# A nanobody against a haloarchaeal malyl-CoA lyase

The surface this nanobody covers is a patchwork of loops, short stretches of helix and an exposed strand, with aromatic and aliphatic side chains lying among charged ones. It belongs to L-malyl-CoA/beta-methylmalyl-CoA lyase (citE1) from Haloarcula marismortui.

Target sequence: MTRLCRTFQTAPAAIPNDNSAKFLVSGLTSKGFQAPDWLVPDIEDGTAPSMKDEAVDNIIEHIPDHADDFAGDILPRVEWAYDDANARERGIEQVTRLAEAVGEELDGFVFPKVGRLDDVRDAAGVIADAERDAGLPEGTLEMAIILETAPGRSDLREICQYATDSRLSGLVFGPVDYTAELGGRTLDGERPRWDGLLEALSNETSAADIVAIGGPFDQLFHERAGVTYYNAEGYADQVAYEATIGIDGSWSLHPKQTEQANRIHMPTVEEMERDLHKIESFNEAKREGTGAVVVDGQMVDEATYKNFANTVKTVRAIDETHPAQTEAYYDDDLLARARDVELIFG

Starting nanobody: QVQLVESGGGMVQPGGSLRLSCAASGFTFSSYEMSWVRRAPGKGPEWVSYISSSGGSTSYADSVKGRFTISRDNAKNTLYLQMNSLKPEDTALYYCARGFTVYYRGTYLYGMDVWGQGTQVTVSS

Backbone model:
């Protein structure tokens, strides 16, 4: 499991501003820990209905200028809805236009408001048709979907099983639309957490070896006595919870949230030291003909070795994409050990 | 790391003037919107003024309109607050604050994420 997506940052592809691409370009040019693993130029809910065509135009204009310098993946969110033929038609046009114009620079698409498995298959077919029409190799463009409808939730297992042998690489939770469809409510500022859904999402995506991504945290600012300030603690709490239950990445609405989520999803220095020591000790014991060894009071064998190897694989995936982040986060000696250690069992 | 350092406070008589400065470091100053916030003795924080990242848009609390002028020099990474016609009610600890804007669900949202330690302004006879 090395598909890197600590952060899923949506950026409106057009806003009502003289510089309508402001946030798109900001996302494409963010540096350091503000650089997301997945940037999502947002044509859908992030862009006003009157500006959808301008959003597509902005993506076509700005992606080529920045894609070579952008280390992460770029997956626009197009329009779609399982129960709205007009939204589906606009989404098909958007995928087709984007694949033709900038398909070589994109990594895939995000489809919102998907329904049951058949609707997910339809969305995948739209990408396949667009690849063929644009002359792109089959499978060039990945798909992520937003799980935010009752029918989609009902088919969660079937959808994840479909991903095993398809372009579907990630599921993202959309709590606002999901709550609205179920008739749920926010009372006294208390949002539903949907813990049961998130646990099911983590389980079913893990079974299919694809990524799970949590929903946005839109309580961005506190207000007190007319002063508004950033709610860093609220977001950090949500990201930490998501990480503890095995959600692979977090939704970000801004580079400030991206920085927090990227850092929280990093293996800690303590985790790295611990796991590298056990790997190195086991590798030495293996060369001496021993299949298991006790290190710091723990039996290390092939099964437990794989747990420690996951830490190194995660750091290597981050390091390959964002070497500036790993070089800032880990000291040189520790990072060199992570880069160099042989992973006998995978 | 990200740092905001205010200066230029002091004691002044009613009707006098002061100019506050805020030196910014550790981030791309010209990319962020900035504000001044003050805290009078025994009171909570009060927003005073705002300036856009380019300096082209400003706004002020009603209590200071016409008397205070916010400005910035992006080449020097410095924010300013010119305070004229000072009143005893302006006595406060004045903070420089970095902010940012998010466009979410059709609305611009603004808030502040980094604060300086403040500079004291005292207006008294």
């Amino acid at each position: 499991m090395t598909r890197l997506c600590r952060t899923f940052q949506t950026a409106p592809a057009a806003i009502p501003n003289d510089n309508s691409a402001k946030f798109l370009v900001s996302g494409l040019t963010s540096k350091g820990f503000q650089a997301p693993d997945w940037l999502v130029p947002d044509i859908e809910d992030g862009t006003a209905p009157s500006m959808k065509d301008e959003a597509v135009d902005n993506i076509i204009e700005h992606i080529p200028d920045h894609a070579d310098d952008f280390a992460g993946d770029i997956l626009p969110r197009v329009e779609w809805a399982y129960d709205d033929a007009n939204a589906r038609e606009r989404g098909i046009e958007q995928v087709t236009r984007l694949a033709e114009a900038v398909g070589e620079e994109l990594d895939g698409f995000v489809f919102p408001k998907v329904g049951r498995l058949d609707d997910v298959r339809d969305a995948a077919g739209v990408i396949a048709d667009a690849e063929r029409d644009a002359g792109l190799p089959e499978g060039t463009l990945e798909m992520a979907i937003i799980l935010e409808t009752a029918p989609g939730r009902s088919d969660l297992r079937e959808i994840c099983q479909y991903a095993t042998d398809s372009r579907l690489s990630g599921l993202v939770f959309g709590p606002v639309d999901y709550t609205a469809e179920l008739g749920g409510r926010t009372l006294d500022g208390e949002r539903p957490r949907w813990d049961g859904l998130l646990e099911a999402l983590s389980n079913e995506t893990s079974a299919a070896d694809i990524v799970a991504i949590g929903g946005p945290f839109d309580q961005l600012f506190h207000e007190r006595a007319g002063v508004t300030y950033y709610n860093a603690e609220g977001y950090a709490d949500q990201v930490a919870y998501e990480a503890t239950i095995g959600i692979d990445g977090s939704w970000s609405l801004h580079p400030k949230q991206t920085e927090q989520a990227n850092r929280i999803h990093m293996p800690t220095v303590e985790e790295m030291e611990r796991d590298l020591h056990k790997i190195e000790s086991f590798n030495e014991a293996k060369r001496e003909g021993t299949g298991a060894v006790v290190v710091d009071g723990q039996m290390v064998d092939e099964a437990t070795y794989k747990n420690f190897a996951n830490t190194v694989k995660t750091v290597r995936a981050i390091d390959e994409t964002h070497p500036a982040q790993t070089e800032a986060y880990y000291d040189d000696d520790l990072l060199a050990r992570a880069r160099d250690v042989e992973l006998i069992f995978g | 790391q990200v740092q905001l350092v205010e200066s230029g406070g002091g004691m002044v008589q009613p009707g006098g003037s002061l100019r506050l400065s805020c030196a910014a470091s550790g981030f791309t100053f010209s990319s962020y919107e900035m504000s001044w916030v003050r805290r009078a003795p025994g009171k909570g924080p009060e927003w005073v003024s705002y300036i856009s990242s380019s300096g082209g848009s400003t706004s002020y609390a009603d209590s200071v309109k016409g008397r205070f002028t916010i400005s910035r020099d992006n080449a020097k990474n410095t924010l300013y607050l010119q305070m004229n016609s000072l009143k005893p009610e302006d006595t406060a600890l004045y903070y420089c604050a970095r902010g940012f804007t998010v466009y979410y669900r059709g609305t611009y949202l603004y808030g502040m994420d980094v604060w300086g330690q403040g500079t004291q302004v005292t207006v008294s006879s």

All structures and outcomes here come from computation, and none has been measured experimentally. Residues are numbered sequentially along each chain, without an antibody numbering scheme.

CDR3 makes most of the starting interface. Its Phe100 lies against target Phe221, Tyr230, His254 and Lys256, its Tyr103 covers target Pro12, Ile15, Pro16 and Phe23, and its Met112 pairs backbone to backbone with target Thr228 and Tyr230. Each candidate is built on the incumbent, the best design so far, and compared with it.

## Ser53 to Glu, Val102 to Trp, Leu109 to Arg

Together, these mutations are predicted to destabilize the complex severely. In CDR2, Glu53 gains a hydrogen bond to target Asn17 and a salt bridge to target Lys22. In CDR3, Trp102 gives up target His254 and reaches Phe23 and Phe221, while Arg109 loses leucine's contact with that same Phe221. Binder Phe100 also comes away from target Tyr230 and Lys256. The bulky indole may displace its neighbours, though its effect is not isolated.

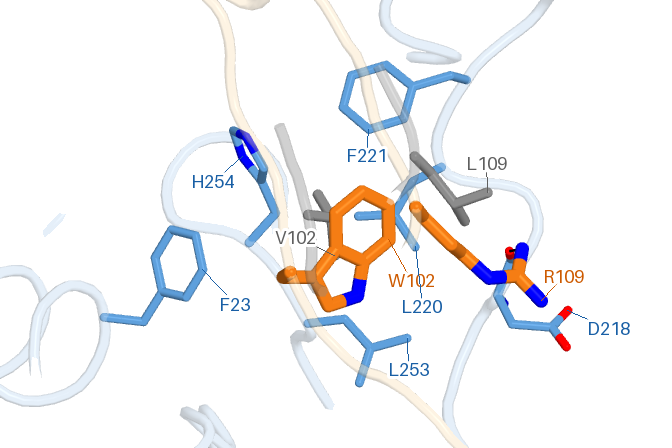
Val102 to Trp and Leu109 to Arg near target Phe23, Leu220, Phe221 and His254, with old side chains gray, new ones orange and target residues blue. Each close-up shows one of several predicted models, with close polar atoms joined by dashes; a bond that most other predictions lack is treated as absent in the text.

## Ser59 to Tyr, Leu109 to Arg

This pair leaves predicted stability about the same. Position 59 in CDR2 makes no lasting contact with either side chain. Arg109 now rests on target Phe221, presumably using its aliphatic stem much as leucine does, and binder Tyr104 loses its hydrogen bond to target Asp218.

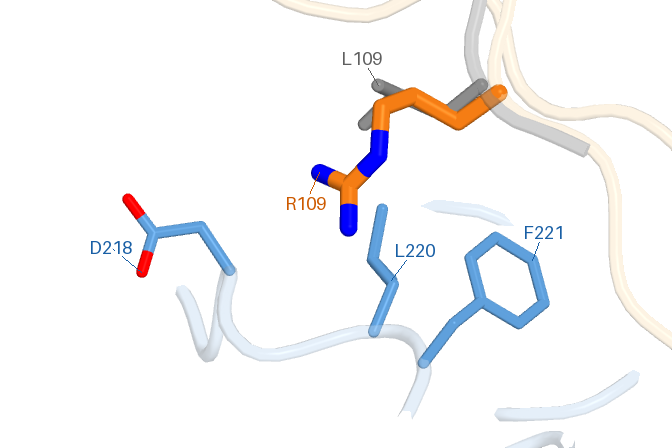
Leu109 to Arg beside target Asp218, Leu220 and Phe221.

## Tyr103 to Ile, Tyr108 to His, Met112 to Ile

The prediction is that these CDR3 mutations probably destabilize the complex. Ile103 keeps target Ile15 and Phe23 but misses Pro12 and Pro16. His108 loses tyrosine's packing against target Ile15 and Pro16, along with the hydrogen bond to the latter's backbone. Ile112 preserves the main-chain pairing. Tyrosine rings sit well against proline, so thinner coverage of this patch is a plausible cause.

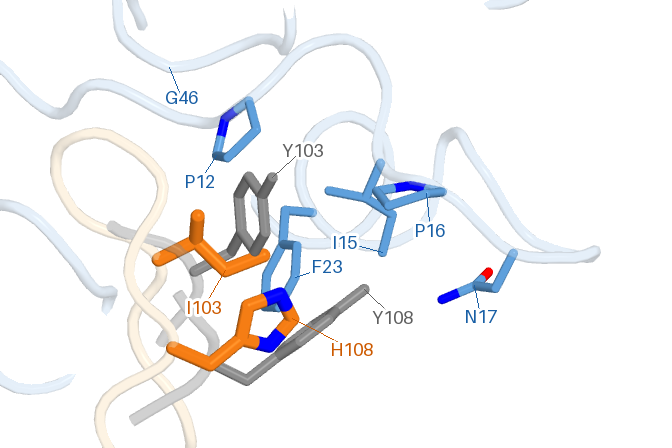
Tyr103 to Ile and Tyr108 to His around target Pro12, Ile15, Pro16 and Phe23.

## Ser31 to Tyr, Leu109 to Arg

Computed stability hardly moves, and the starting design remains the incumbent. Tyr31 extends from CDR1 to form a hydrogen bond with target Thr29, where serine has no partner. Arg109 stays on target Phe221, but the bond from binder Tyr104 to target Asp218 disappears again, perhaps cancelling the gain.

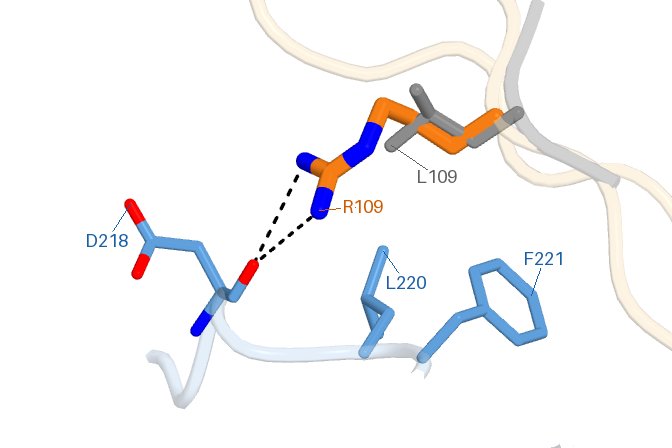
Leu109 to Arg with target Asp218, Leu220 and Phe221.

## Ser53 to Tyr

This single mutation is predicted to stabilize the complex, and the candidate becomes the incumbent. Serine makes no steady contact, whereas the ring packs against target Lys22, whose methylene chain suits an aromatic face. The backbone of binder Ser31 also gains a hydrogen bond to that lysine. Farther away, binder Arg105 gains a salt bridge to target Asp177 and binder Asp113 loses one to target Lys256, so the benefit may not be purely local.

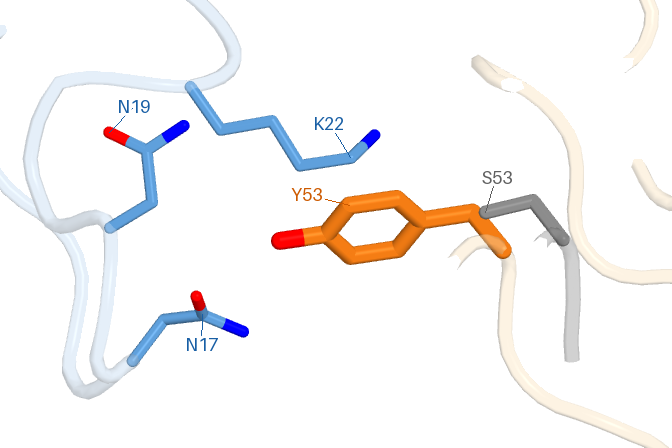
Ser53 to Tyr beside target Asn17, Asn19 and Lys22.

## Tyr53 to Glu, Thr101 to Tyr, Leu109 to Arg

A large destabilization is predicted for this combination. Glu53 replaces packing against target Lys22 with a salt bridge, and binder Ser31 loses its bond to the lysine. Tyr101 in CDR3, like threonine, only grazes target Phe23 and His254. Arg109 adds contact with target Leu220 and a hydrogen bond to the Asp218 backbone. These contacts do not explain so large a loss.

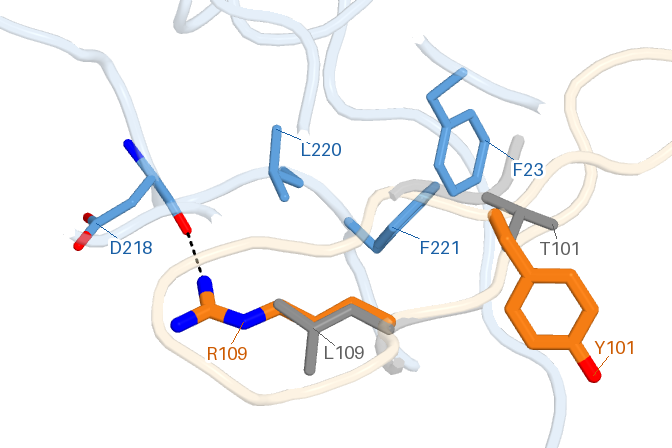
Leu109 to Arg and Thr101 to Tyr among target Phe23, Asp218, Leu220 and Phe221.

## Ser31 to Arg, Leu93 to Val

The modelled complex is about as stable as the incumbent's, so neither mutation is kept. Arg31 trades serine's backbone hydrogen bond to target Lys22 for a bond to Thr29, apparently an even exchange. Framework position 93 stays out of contact.

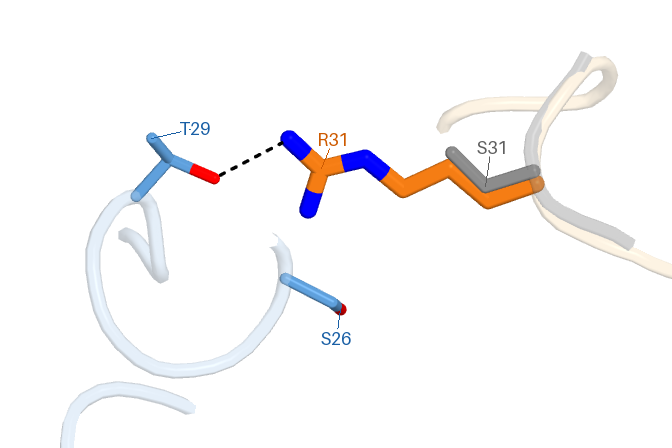
Ser31 to Arg near target Ser26 and Thr29.

## Tyr53 to Glu, Tyr103 to Trp, Leu109 to Arg

These mutations are predicted to destabilize the complex. Trp103 retains tyrosine's packing partners and adds a hydrogen bond to the backbone of target Gly46, while Arg109 remains on target Phe221. Glu53 again pairs with target Lys22, as the ring packing and the bond from binder Ser31 disappear. Either those losses or the larger ring at 103 could be responsible.

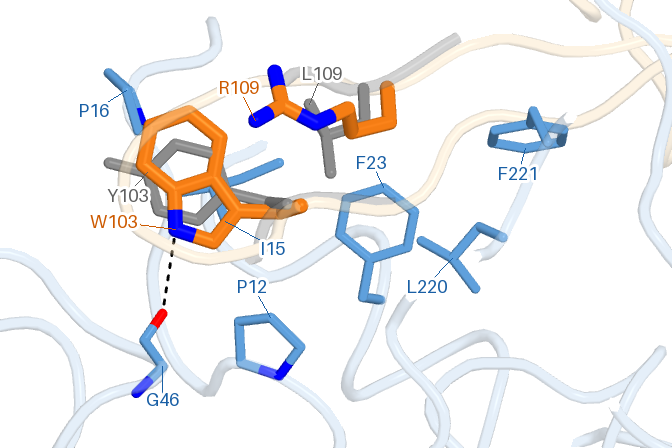
Tyr103 to Trp and Leu109 to Arg with target Pro12, Pro16, Phe23, Gly46 and Phe221.

## Ser31 to Arg, Tyr32 to Trp, Tyr53 to Glu, Pro88 to Ser

This set is predicted to stabilize the complex, and all four mutations pass into the new incumbent. Arg31 forms hydrogen bonds with target Ser26, Thr29 and Ser30, a cluster of hydroxyls well suited to a guanidinium group. Where Tyr32 merely brushes target Gln34, Trp32 lies against target His254 and Lys256. Glu53 pairs with target Lys22, binder Asp113 recovers its salt bridge to target Lys256, and framework Ser88 makes no contact.

Since earlier candidates with Arg31 or Glu53 bring no gain, Trp32 may be what makes the combination work, but it is not tested alone.

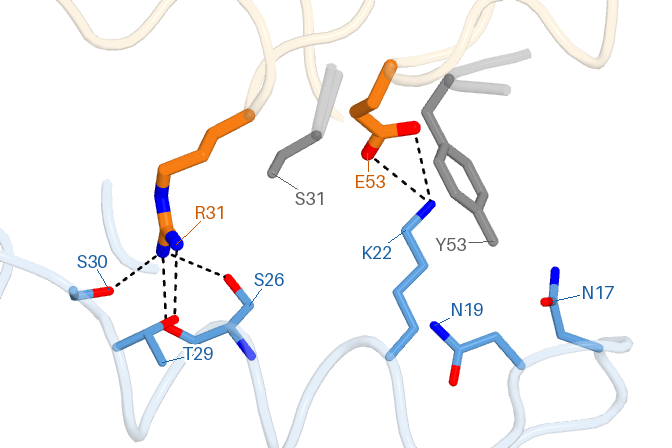
Ser31 to Arg and Tyr53 to Glu facing target Lys22, Ser26, Thr29 and Ser30.

## Leu109 to Arg

On its own, this mutation is predicted to be neutral. Arg109 keeps target Phe221 and adds Leu220 and a hydrogen bond to the Asp218 backbone, while binder Tyr104 loses its bond to that aspartate. This suggests that the earlier losses in candidates carrying Arg109 owe more to the accompanying mutations.

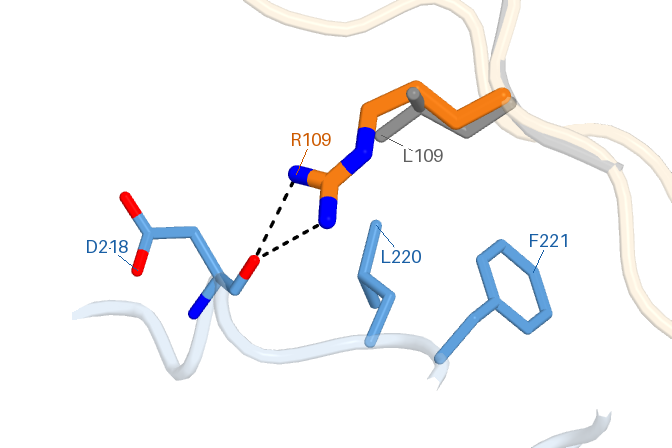
Leu109 to Arg alongside target Asp218, Leu220 and Phe221.

## Val5 to Gln, Arg39 to Gln, Gln82 to Leu, Arg105 to Lys, Leu109 to Arg

No appreciable change in stability is predicted, and the incumbent stands. The three framework positions are out of contact. In CDR3, Lys105 forms a salt bridge with target Asp45, whereas the incumbent's arginine only skims target Val176. Arg109 repeats its exchange of bonds at target Asp218, and binder Pro45 loses contact with target Val227.

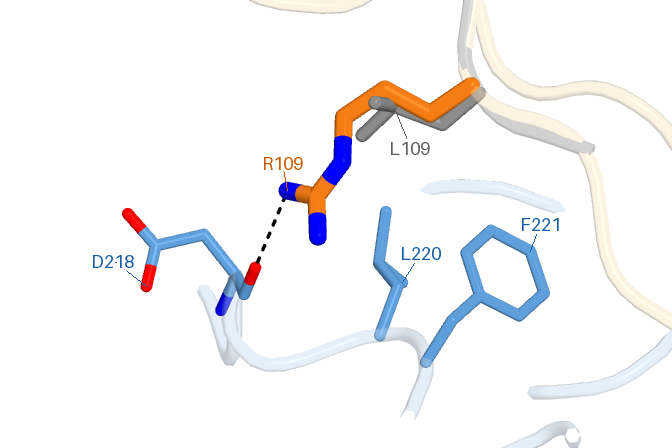
Leu109 to Arg next to target Asp218, Leu220 and Phe221.

## Pro45 to Arg, Ser71 to Ala, Asn84 to Asp

These framework mutations neither stabilize nor destabilize the modelled complex noticeably, and they are dropped. Only position 45 meets the target, where arginine leans on Tyr229 in place of proline's partner Val227. One contact along the strand seems to substitute for another.

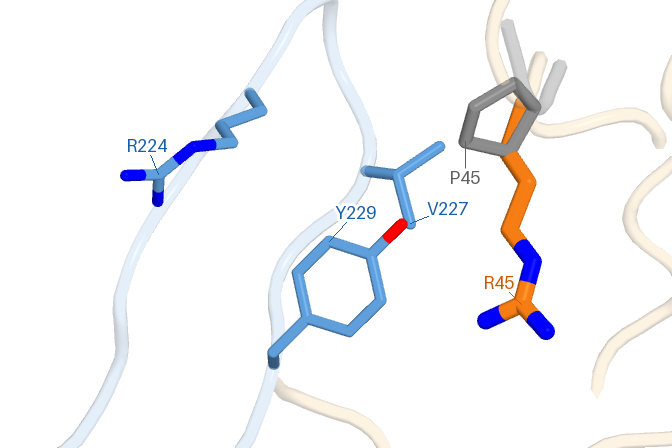
Pro45 to Arg near target Arg224, Val227 and Tyr229.

## Lys43 to Glu, Pro45 to Arg, Glu53 to Asp, Leu109 to Lys

A slight stabilization is predicted, enough to make this candidate the incumbent. The shorter Asp53 preserves the salt bridge to target Lys22, and Lys109 takes over leucine's packing against target Phe221. In the framework, Glu43 has no steady partner, and Arg45 exchanges packing against target Val227 for glancing contact with Ala225, Val227 and Tyr229. Nothing in these contacts clearly accounts for the gain.

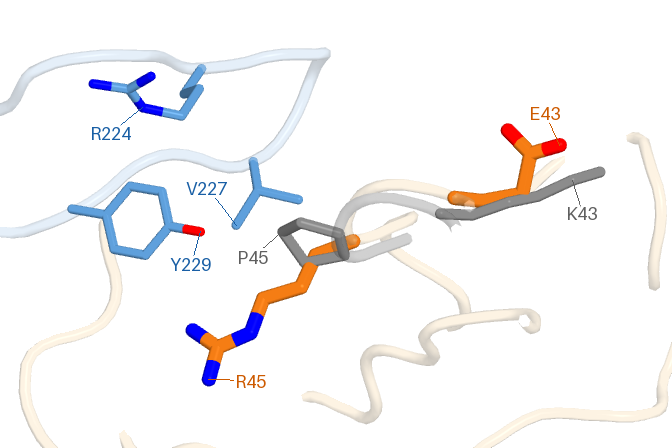
Pro45 to Arg and Lys43 to Glu with target Arg224, Val227 and Tyr229.

## Val102 to Ile

Predicted stability is essentially unchanged, so valine stays. Isoleucine holds on to target Leu220 and His254 and also reaches Leu253. The site appears to accept one more carbon without rewarding it.

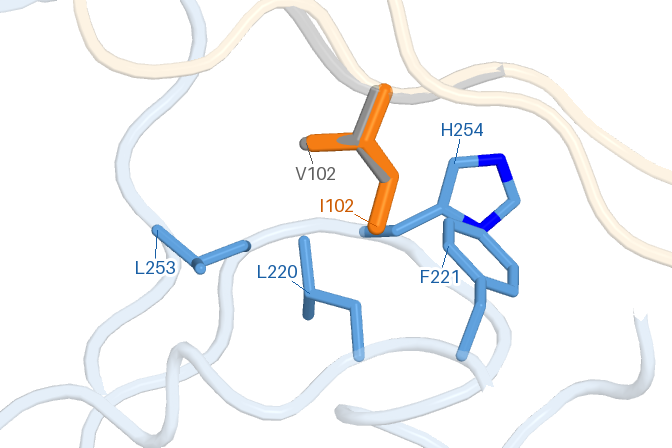
Val102 to Ile among target Leu220, Phe221, Leu253 and His254.

## What this surface asks of a binder

The best design carries Arg31, Trp32, Glu43, Arg45, Asp53, Ser88 and Lys109. Its interface is modelled with confidence, and its complex is predicted to be far more stable than the starting one.

Final sequence: QVQLVESGGGMVQPGGSLRLSCAASGFTFSRWEMSWVRRAPGEGREWVSYISDSGGSTSYADSVKGRFTISRDNAKNTLYLQMNSLKSEDTALYYCARGFTVYYRGTYKYGMDVWGQGTQVTVSS

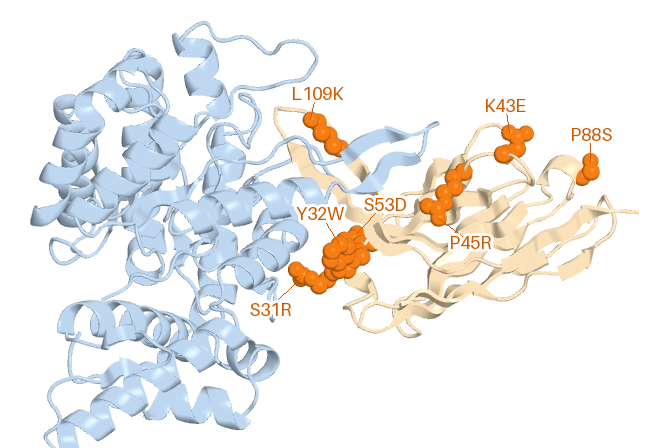
The whole final complex, with the target pale blue, the binder pale orange and side chains that differ from the start as orange spheres.

The predictions favor keeping the CDR3 core: Phe100 among the target's aromatic residues, a compact aliphatic side chain at 102, and tyrosines at 103 and 108 around target Pro16. The binder's backbone at 112 pairs with the target strand, with Trp115 packing nearby and Asp113 meeting target Lys256. Position 109 accepts leucine, lysine or arginine, each able to lay a hydrocarbon segment on target Phe221.

The clearer predicted gains come with engaging CDR1 and CDR2. Target Lys22 takes a tyrosine at binder position 53, or an acid there when combined with Arg31 at the hydroxyl cluster and Trp32 against target His254 and Lys256.

The predictions argue against introducing larger aromatics at binder positions 101 to 103, or shrinking the tyrosines at 103 and 108, although both cautions rest on combined mutations and the second is less certain. An extra hydrogen bond or salt bridge often brings no predicted gain, so each should be weighed against the contacts lost elsewhere.